Mutations in a minibinder against an archaeal Nmd3 domain protein

The starting design was a 72-residue minibinder against the Nmd3 N-terminal domain-containing protein of a Candidatus Woesearchaeota archaeon. All structures and effects on binding described here were computed, not measured.

Target sequence: MKTNYKKLTFARPNYYQGVLQLRDINDEISSFVLNQIRKNGTVAITKTVKLANGVDLYLTSQKFIRTLGKKLKDSYGGGLKISSKLHTRKQGKDLYRINVLFRLPKYKKGDIVSVRGDKVKLTNVGNRIFGKNLKTGRKITIRSSDLNRD

Starting binder sequence: NSLLEFLLQILFYALGFSEEEQKLAKELFNKIDSKDFREAYKIGRKLFSSKGKNYEVVIKLPNGEEFRFRFR

In silico complex, binder last:
């Protein structure tokens, strides 16, 4: 079968600048991530780890990993966690590796949830979460902690 | 299983697996899914014996075991 995608770039497993950890993702997220790597054209995958509920991609660009994590959160909502860790010192310079975890949200646009005792229909699930209070009709901004408590 | 499909897309289309290697990889994942780990290890060793590969895939099983493969 003919493919429309450029070949992904790969590198030796020890030449990575960080890890993109993907959790609870679906086919849409998988395709989005692969397309972003292909479009970049320079970033390489050095290692992939499959777990029961996720995949870790070891990548050669810290900037790419950080940007892709933000794009995922902005586009799909959910959890984004970014940390960095000193890897080594080389010629007086510190070399850092980044860890970016993205978890696809369990909520989606159109879901009805309880917020402080009121039923709220979610109207946006992305970087920001909005809903409509079904009793008052008013638009409200929802914190992710309001949805993940008990 | 969308995670296995994601991994297969990486292996098959990006690494340039031959038709034989694609069959072995699909068979490997089927054996892992059916918990036939003895056969899975045999198949994985065939794939791992390929030379010149500079990419690593690790599959972590619930029982703590790992399949580790190096690919180009």
């Amino acid at each position: 079968m003919k493919t429309n995608y450029k070949k992904l770039t790969f590198a030796r497993p020890n030449y990575y600048q960080g890890v993109l950890q993907l959790r609870d993702i679906n086919d849409e997220i998988s395709s989005f991530v692969l397309n972003q790597i292909r479009k970049n054209g320079t970033v390489a995958i050095t290692k992939t780890v499959k777990l029961a509920n996720g995949v870790d991609l070891y990548l050669t660009s810290q900037k790419f990993i950080r940007t892709l994590g933000k794009k995922l959160k902005d586009s799909y909502g959910g959890g984004l966690k970014i940390s960095s860790k000193l890897h080594t010192r080389k010629q007086g310079k510190d070399l850092y590796r980044i860890n970016v975890l993205f978890r696809l949200p369990k909520y989606k646009k159109g879901d009805i949830v309880s917020v402080r005792g009121d039923k709220v229909k979610l109207t946006n699930v992305g970087n920001r979460i909005f809903g409509k209070n079904l009793k008052t009709g008013r638009k409200i901004t929802i914190r992710s902690s309001d949805l993940n408590r008990d | 299983n969308s995670l296995l499909e994601f991994l297969l897309q990486i292996l098959f289309y990006a690494l340039g697996f031959s038709e034989e290697e694609q069959k072995l990889a699909k068979e490997l994942f089927n054996k892992i899914d059916s918990k036939d780990f003895r056969e899975a290890y045999k198949i994985g060793r065939k794939l791992f014996s390929s030379k010149g590969k500079n990419y690593e895939v690790v599959i972590k099983l619930p029982n703590g075991e790992e399949f580790r493969f190096r690919f180009r």

The binder's first strand paired with the edge of a target sheet, making backbone hydrogen bonds to target Thr48 and Lys50. Its first helix lay alongside, against a largely nonpolar surface that included target Phe10, Leu22, Ile25, Leu34 and Val55. Each trial mutated the best binder so far, called the parent sequence.

Trial 1 made the mutant Leu15→Met; predicted target binding was diminished. Leu15, in the first helix, had rested against target Phe10, and the mutant could not be placed reliably. Flexible methionine may have fitted less well than branched leucine.

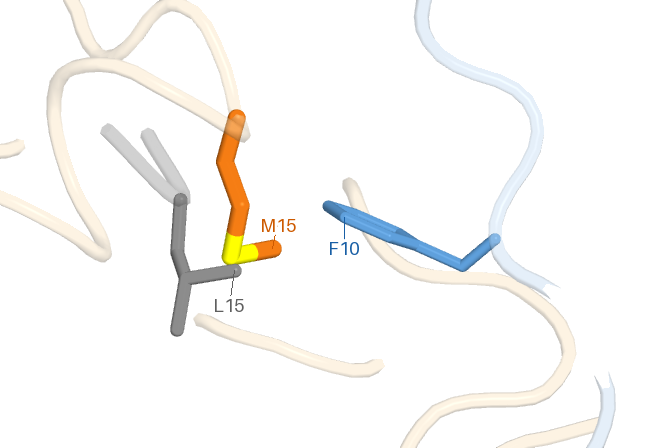
Leu15→Met beside target Phe10, with the old side chain in gray, the new one in orange and target residues in blue. In every panel, a dashed line is a polar contact in that particular model; the text follows the consensus of the predictions, so the two can differ.

In trial 2, the Phe6→Asn, Leu15→Asp variant, predicted recognition of the target was poorer, and its position was uncertain. Phe6 had reached from the helix to target Leu22, Ile25, Ser30, Leu34 and Val55. Both mutations put polar groups at greasy contacts, so either could have been responsible.

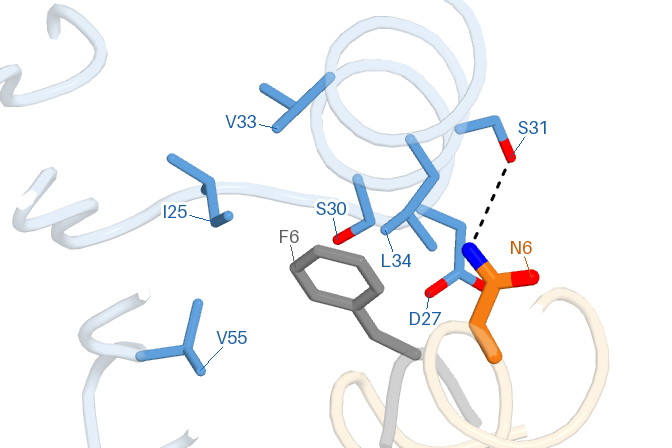
Phe6→Asn with target Ile25, Ser30, Leu34 and Val55.

Trial 3 put Leu4→Met on the binder: predicted binding was about level with the parent sequence, which was retained. Both side chains leaned from the helix onto target Lys50, whose hydrocarbon stem apparently accepted either.

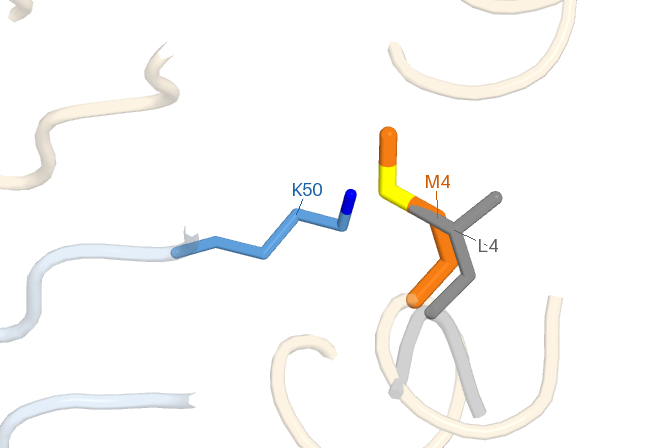
Leu4→Met beside target Lys50.

Trial 4 combined Leu7→His, Tyr55→His and Val58→Ala; modelled binding was weakened, with no dependable placement. Helix residue Leu7 had covered target Thr48 and Lys50. On the strand, Tyr55 had touched target Phe10 and Ile45 through Lys47 and hydrogen-bonded to Thr48, while Val58 met target Val49. The combined loss of nonpolar surface probably mattered.

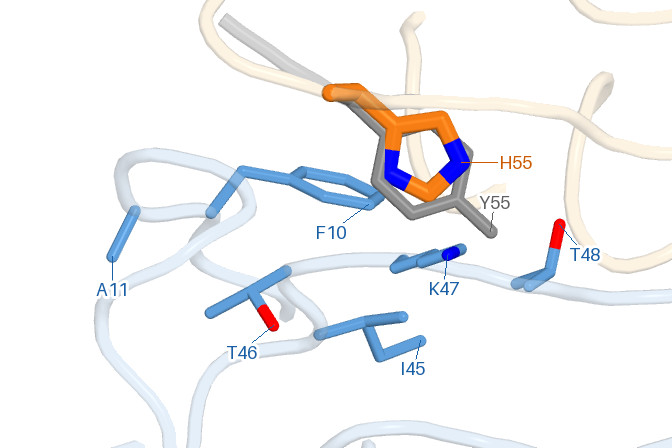
Tyr55→His with target Phe10, Ile45, Lys47 and Thr48.

In trial 5, the Ala14→Thr variant, predicted recognition was better, and this became the parent sequence. Ala14, late in the first helix, had contacted target Leu8 and Phe10; threonine only grazed target Leu8 and Ile45. Binder Asn54 gained target Pro13, while binder Leu15 and Tyr55 lost Phe10. These contacts did not clearly explain the gain.

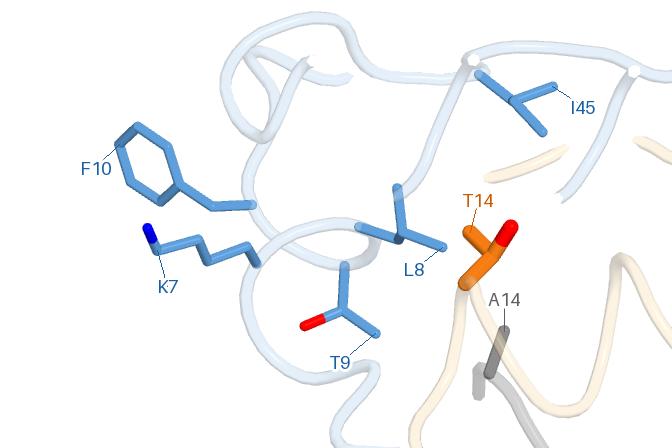
Ala14→Thr with target Leu8, Phe10 and Ile45.

Trial 6 put Glu5→Asp, Leu15→Ile and Arg68→Glu on the binder: predicted binding fell, and the arrangement was unresolved. Glu5 in the helix had been near the like charge of target Asp27, and Arg68 in the second strand near that of target Lys47. Leu15 no longer had a stable contact. Reversing the charge at 68 should have relieved repulsion, but any benefit could not be separated from the other mutations.

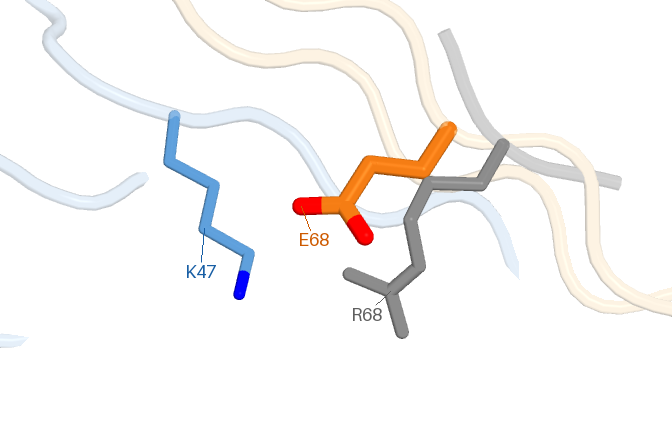
Arg68→Glu near target Lys47, with the variant laid onto the parent's pose.

Trial 7 made the mutant Tyr55→Ser, Lys60→Met, Arg68→Glu; predicted binding was greatly diminished, and no reliable complex emerged. Strand residue Lys60 had lain against target Val49 and Leu51, its backbone bonded to target Lys50. Serine could hardly replace the ring of Tyr55 over target Ile45 through Lys47, a plausible but unisolated cause.

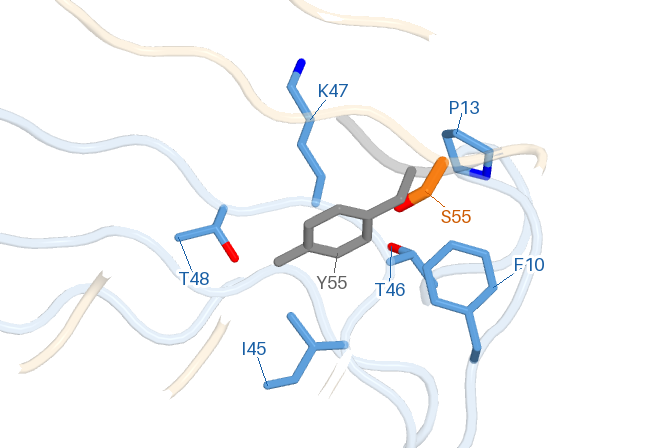
Tyr55→Ser with target Ile45, Thr46, Lys47 and Thr48.

In trial 8, the Asn1→Gln, Tyr13→Arg, Thr14→Leu variant, computed recognition was much poorer, without a trustworthy pose. Terminal Asn1 had only brushed target Lys50, and Thr14 target Leu8 and Ile45, whereas helix residue Tyr13 had rested on target Leu34. A charge at that nonpolar contact, or added bulk at 14, may have interfered.

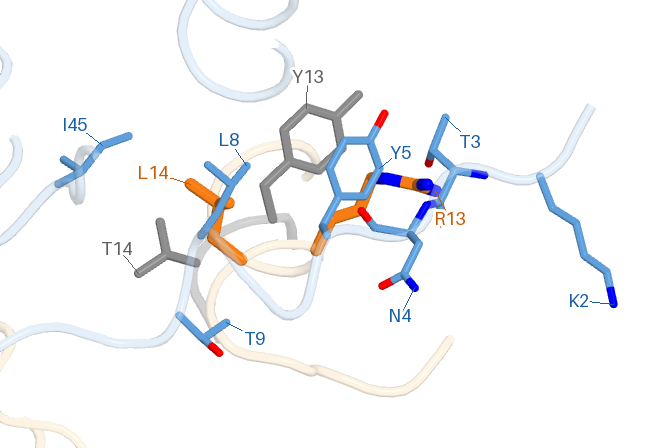
Tyr13→Arg and Thr14→Leu near target Asn4, Tyr5 and Leu8, with the variant laid onto the parent's pose.

Trial 9 put Ser2→Gln and Ile59→Ala on the binder: predicted binding dropped sharply, and placement was uncertain. Ser2, at the helix start, had skimmed target Asp27, and Ile59 had contacted target Lys50. Alanine offers less surface and favors strands less than isoleucine, which may have loosened the pairing.

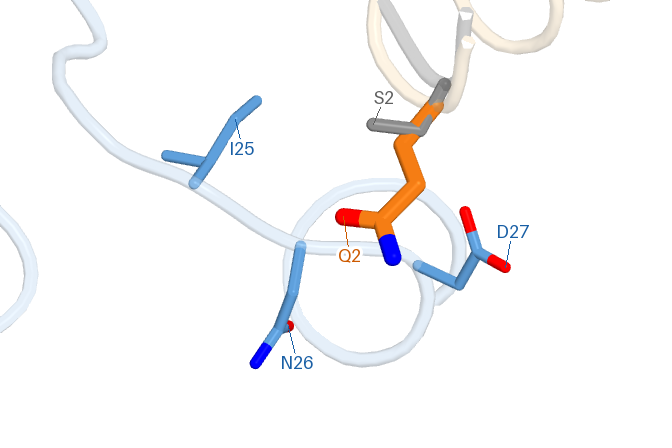
Ser2→Gln near target Ile25, Asn26 and Asp27.

Trial 10 made the mutant Tyr13→Val; modelled binding was diminished. Tyrosine had sat against target Leu34, but valine scarcely reached it, and the binder shifted. The position seemed to need a large ring, and hydrophobicity alone did not suffice.

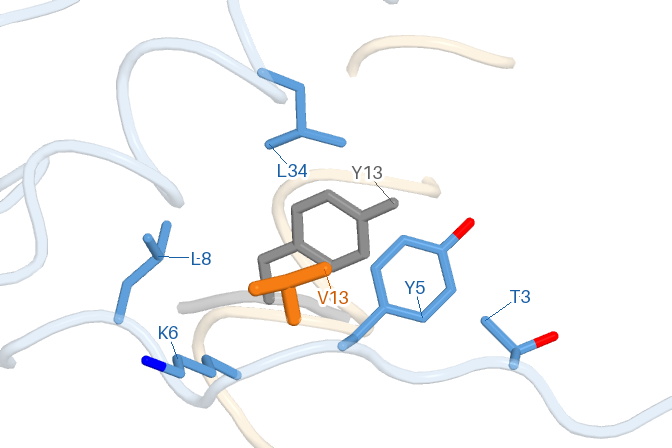
Tyr13→Val with target Tyr5, Leu8 and Leu34.

In trial 11, the Thr14→Ser, Tyr55→Arg variant, predicted recognition was far poorer, with no settled position. Serine removed a methyl group near target Leu8 and Ile45. Arginine replaced the ring lying against target Lys47 with a like charge, the more suggestive change, though it was not tested alone.

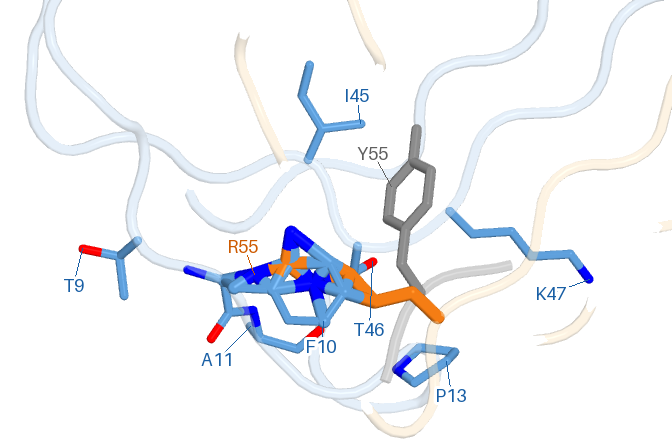
Tyr55→Arg with target Ile45, Thr46 and Lys47.

Trial 12 put Tyr55→Ile, Val58→Asn and Ile59→Thr on the binder: predicted binding was far lower, and the model gave no firm placement. All lay in the pairing strand. Isoleucine lacked the ring and hydroxyl of Tyr55, while the other mutations brought polar groups to target Val49 and the stem of Lys50, probably weakening the packing around the paired backbones.

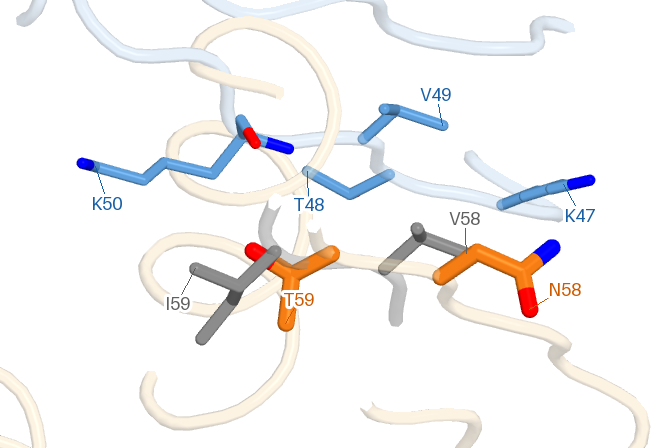
Val58→Asn and Ile59→Thr along target Lys47 to Lys50, with the variant laid onto the parent's pose.

Trial 13 made the mutant Leu7→Val, Gly52→Asn, Val58→Ile; predicted binding was enhanced, and all were carried forward. The binder shifted. Val7 touched target Thr48 and Lys50, where leucine in the parent had touched only Thr48. Ile58 kept its backbone bonds and target Val49 while adding target Lys47, and binder Tyr55 settled against Thr48. Loop position 52 had no persistent contact either way. A closer fit along the target strand seemed likely, though no single mutation could be credited.

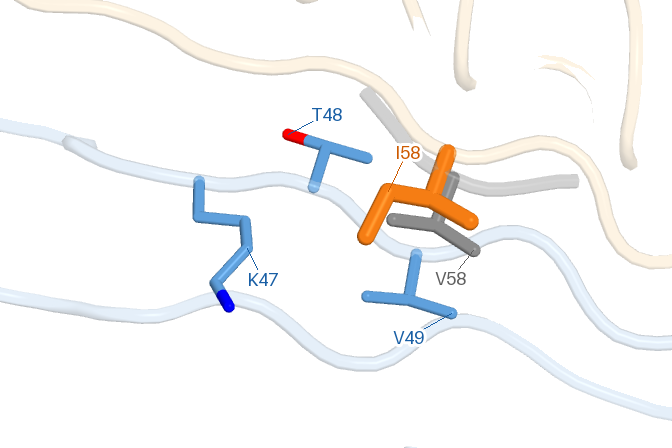
Val58→Ile with target Lys47, Thr48 and Val49.

In trial 14, the Val7→Ile variant, predicted recognition was much poorer. Isoleucine kept target Thr48 and Lys50 and added target Val55, but the binder moved. Binder Leu3 lost target Lys50, Tyr55 lost its packing against target Thr48, and Arg68 left the vicinity of target Lys47. Since leucine had been accommodated earlier, shape, more than size alone, probably displaced the helix.

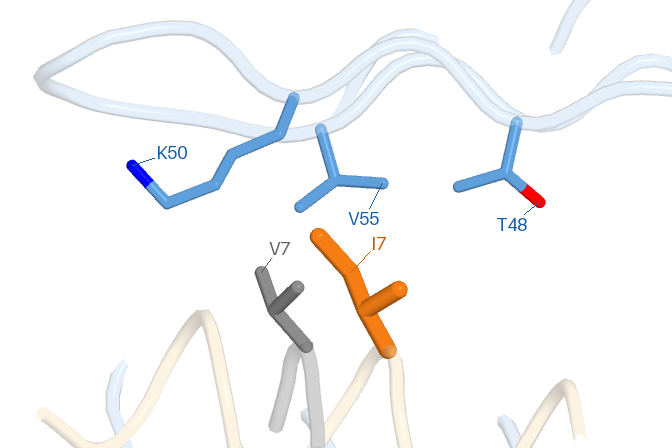
Val7→Ile with target Thr48, Lys50 and Val55.

Trial 15 put Lys53→Asp and Glu56→Lys on the binder: computed binding fell steeply. Neither residue at loop position 53 held a contact. Strand residue Glu56 had lain against target Lys47 and formed a salt bridge with it; lysine lost both interactions and a backbone bond to target Thr46, keeping only that to Thr48. The binder shifted, and Tyr55 lost its packing against Thr48. Charge reversal at 56 was the likelier cause.

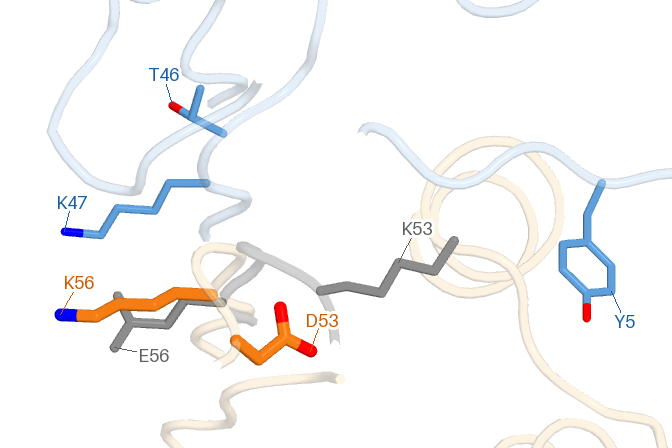
Glu56→Lys and Lys53→Asp with target Tyr5, Thr46 and Lys47.

Trial 16 made the mutant Phe12→Ile, Lys53→Val; predicted binding was enhanced, giving a new parent sequence. Helix position 12 stayed off the interface. Unlike lysine, Val53 nestled against target Tyr5 and Leu8. Binder Tyr13 and Thr14 gained target Asn4, and Thr14 made a backbone hydrogen bond with target Tyr5, although Tyr55 lost its packing against target Thr48. The nonpolar loop residue may have helped hold the target's N-terminal helix, but a contribution from Ile12 could not be excluded.

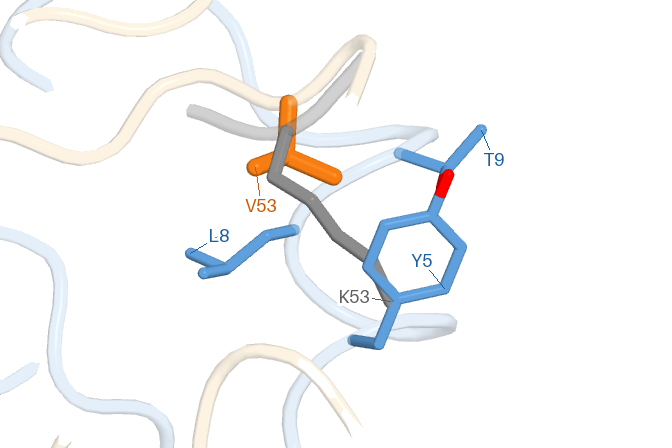
Lys53→Val with target Tyr5, Leu8 and Thr9.

In trial 17, the Tyr13→Arg, Asn52→Gly, Ile58→Val variant, predicted recognition was far poorer. Tyr13 had spanned target Asn4, Leu34, Ile37 and Arg38; arginine kept only Leu34, perhaps repelled by Arg38. Position 52 lost faint contacts with target Tyr5 and Thr9, and position 58 lost target Lys47. Binder Thr14 released target Asn4 and Tyr5, and Val53 released target Leu8. New contacts from binder Phe6 to target Leu34 and binder Ile10 to target Ile45 evidently did not compensate.

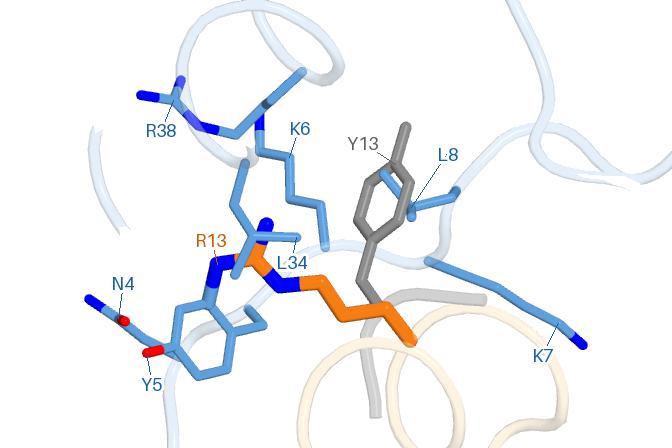
Tyr13→Arg with target Asn4, Tyr5, Leu34 and Arg38.

Trial 18 put Ser50→Leu on the binder: predicted binding rose, and the mutation was kept. Ser50, in the third helix, had grazed target Tyr5, while leucine made no lasting target contact. Binder Ile10, however, gained target Ile45 and Leu57. The effect seemed indirect, possibly through steadying of the binder's fold.

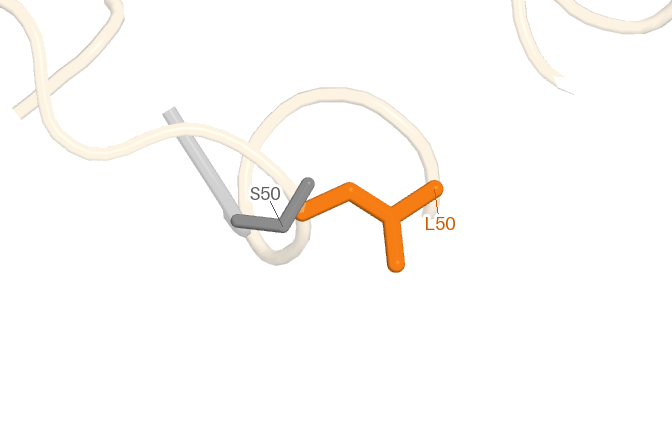
Ser50→Leu, with no target residue close enough to be drawn.

This variant was the best overall, with a confidently modelled interface and far better predicted binding than the start. It carried Leu7→Val, Phe12→Ile, Ala14→Thr, Ser50→Leu, Gly52→Asn, Lys53→Val and Val58→Ile.

Final binder sequence: NSLLEFVLQILIYTLGFSEEEQKLAKELFNKIDSKDFREAYKIGRKLFSLKNVNYEVIIKLPNGEEFRFRFR

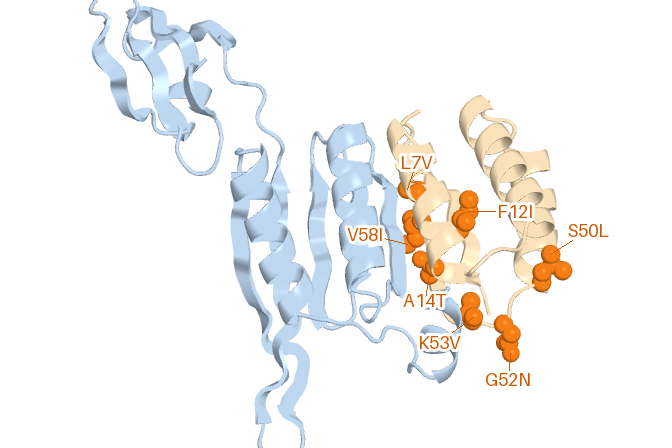
The whole final complex, with the target in pale blue, the binder in pale orange and side chains that differ from the start as orange spheres.

For this target, the predictions favored a binder strand paired with target Thr46 to Lys50. It carried tyrosine at 55, an acid at 56 facing target Lys47, and branched nonpolar residues at 58 and 59. On the binder helix they favored nonpolar Leu3, Phe6 and Ile10, leucine or methionine at 4, compact valine at 7, a large aromatic at 13 and threonine at 14. Valine at loop position 53 suited target Tyr5 and Leu8, and leucine at 50 helped from outside the interface. They disfavored isoleucine at 7, valine at 13 and methionine at 15. On the weaker evidence of combined mutations, they also disfavored replacing Tyr55, positive charge at 13 or 56, and small or polar residues at the nonpolar contacts.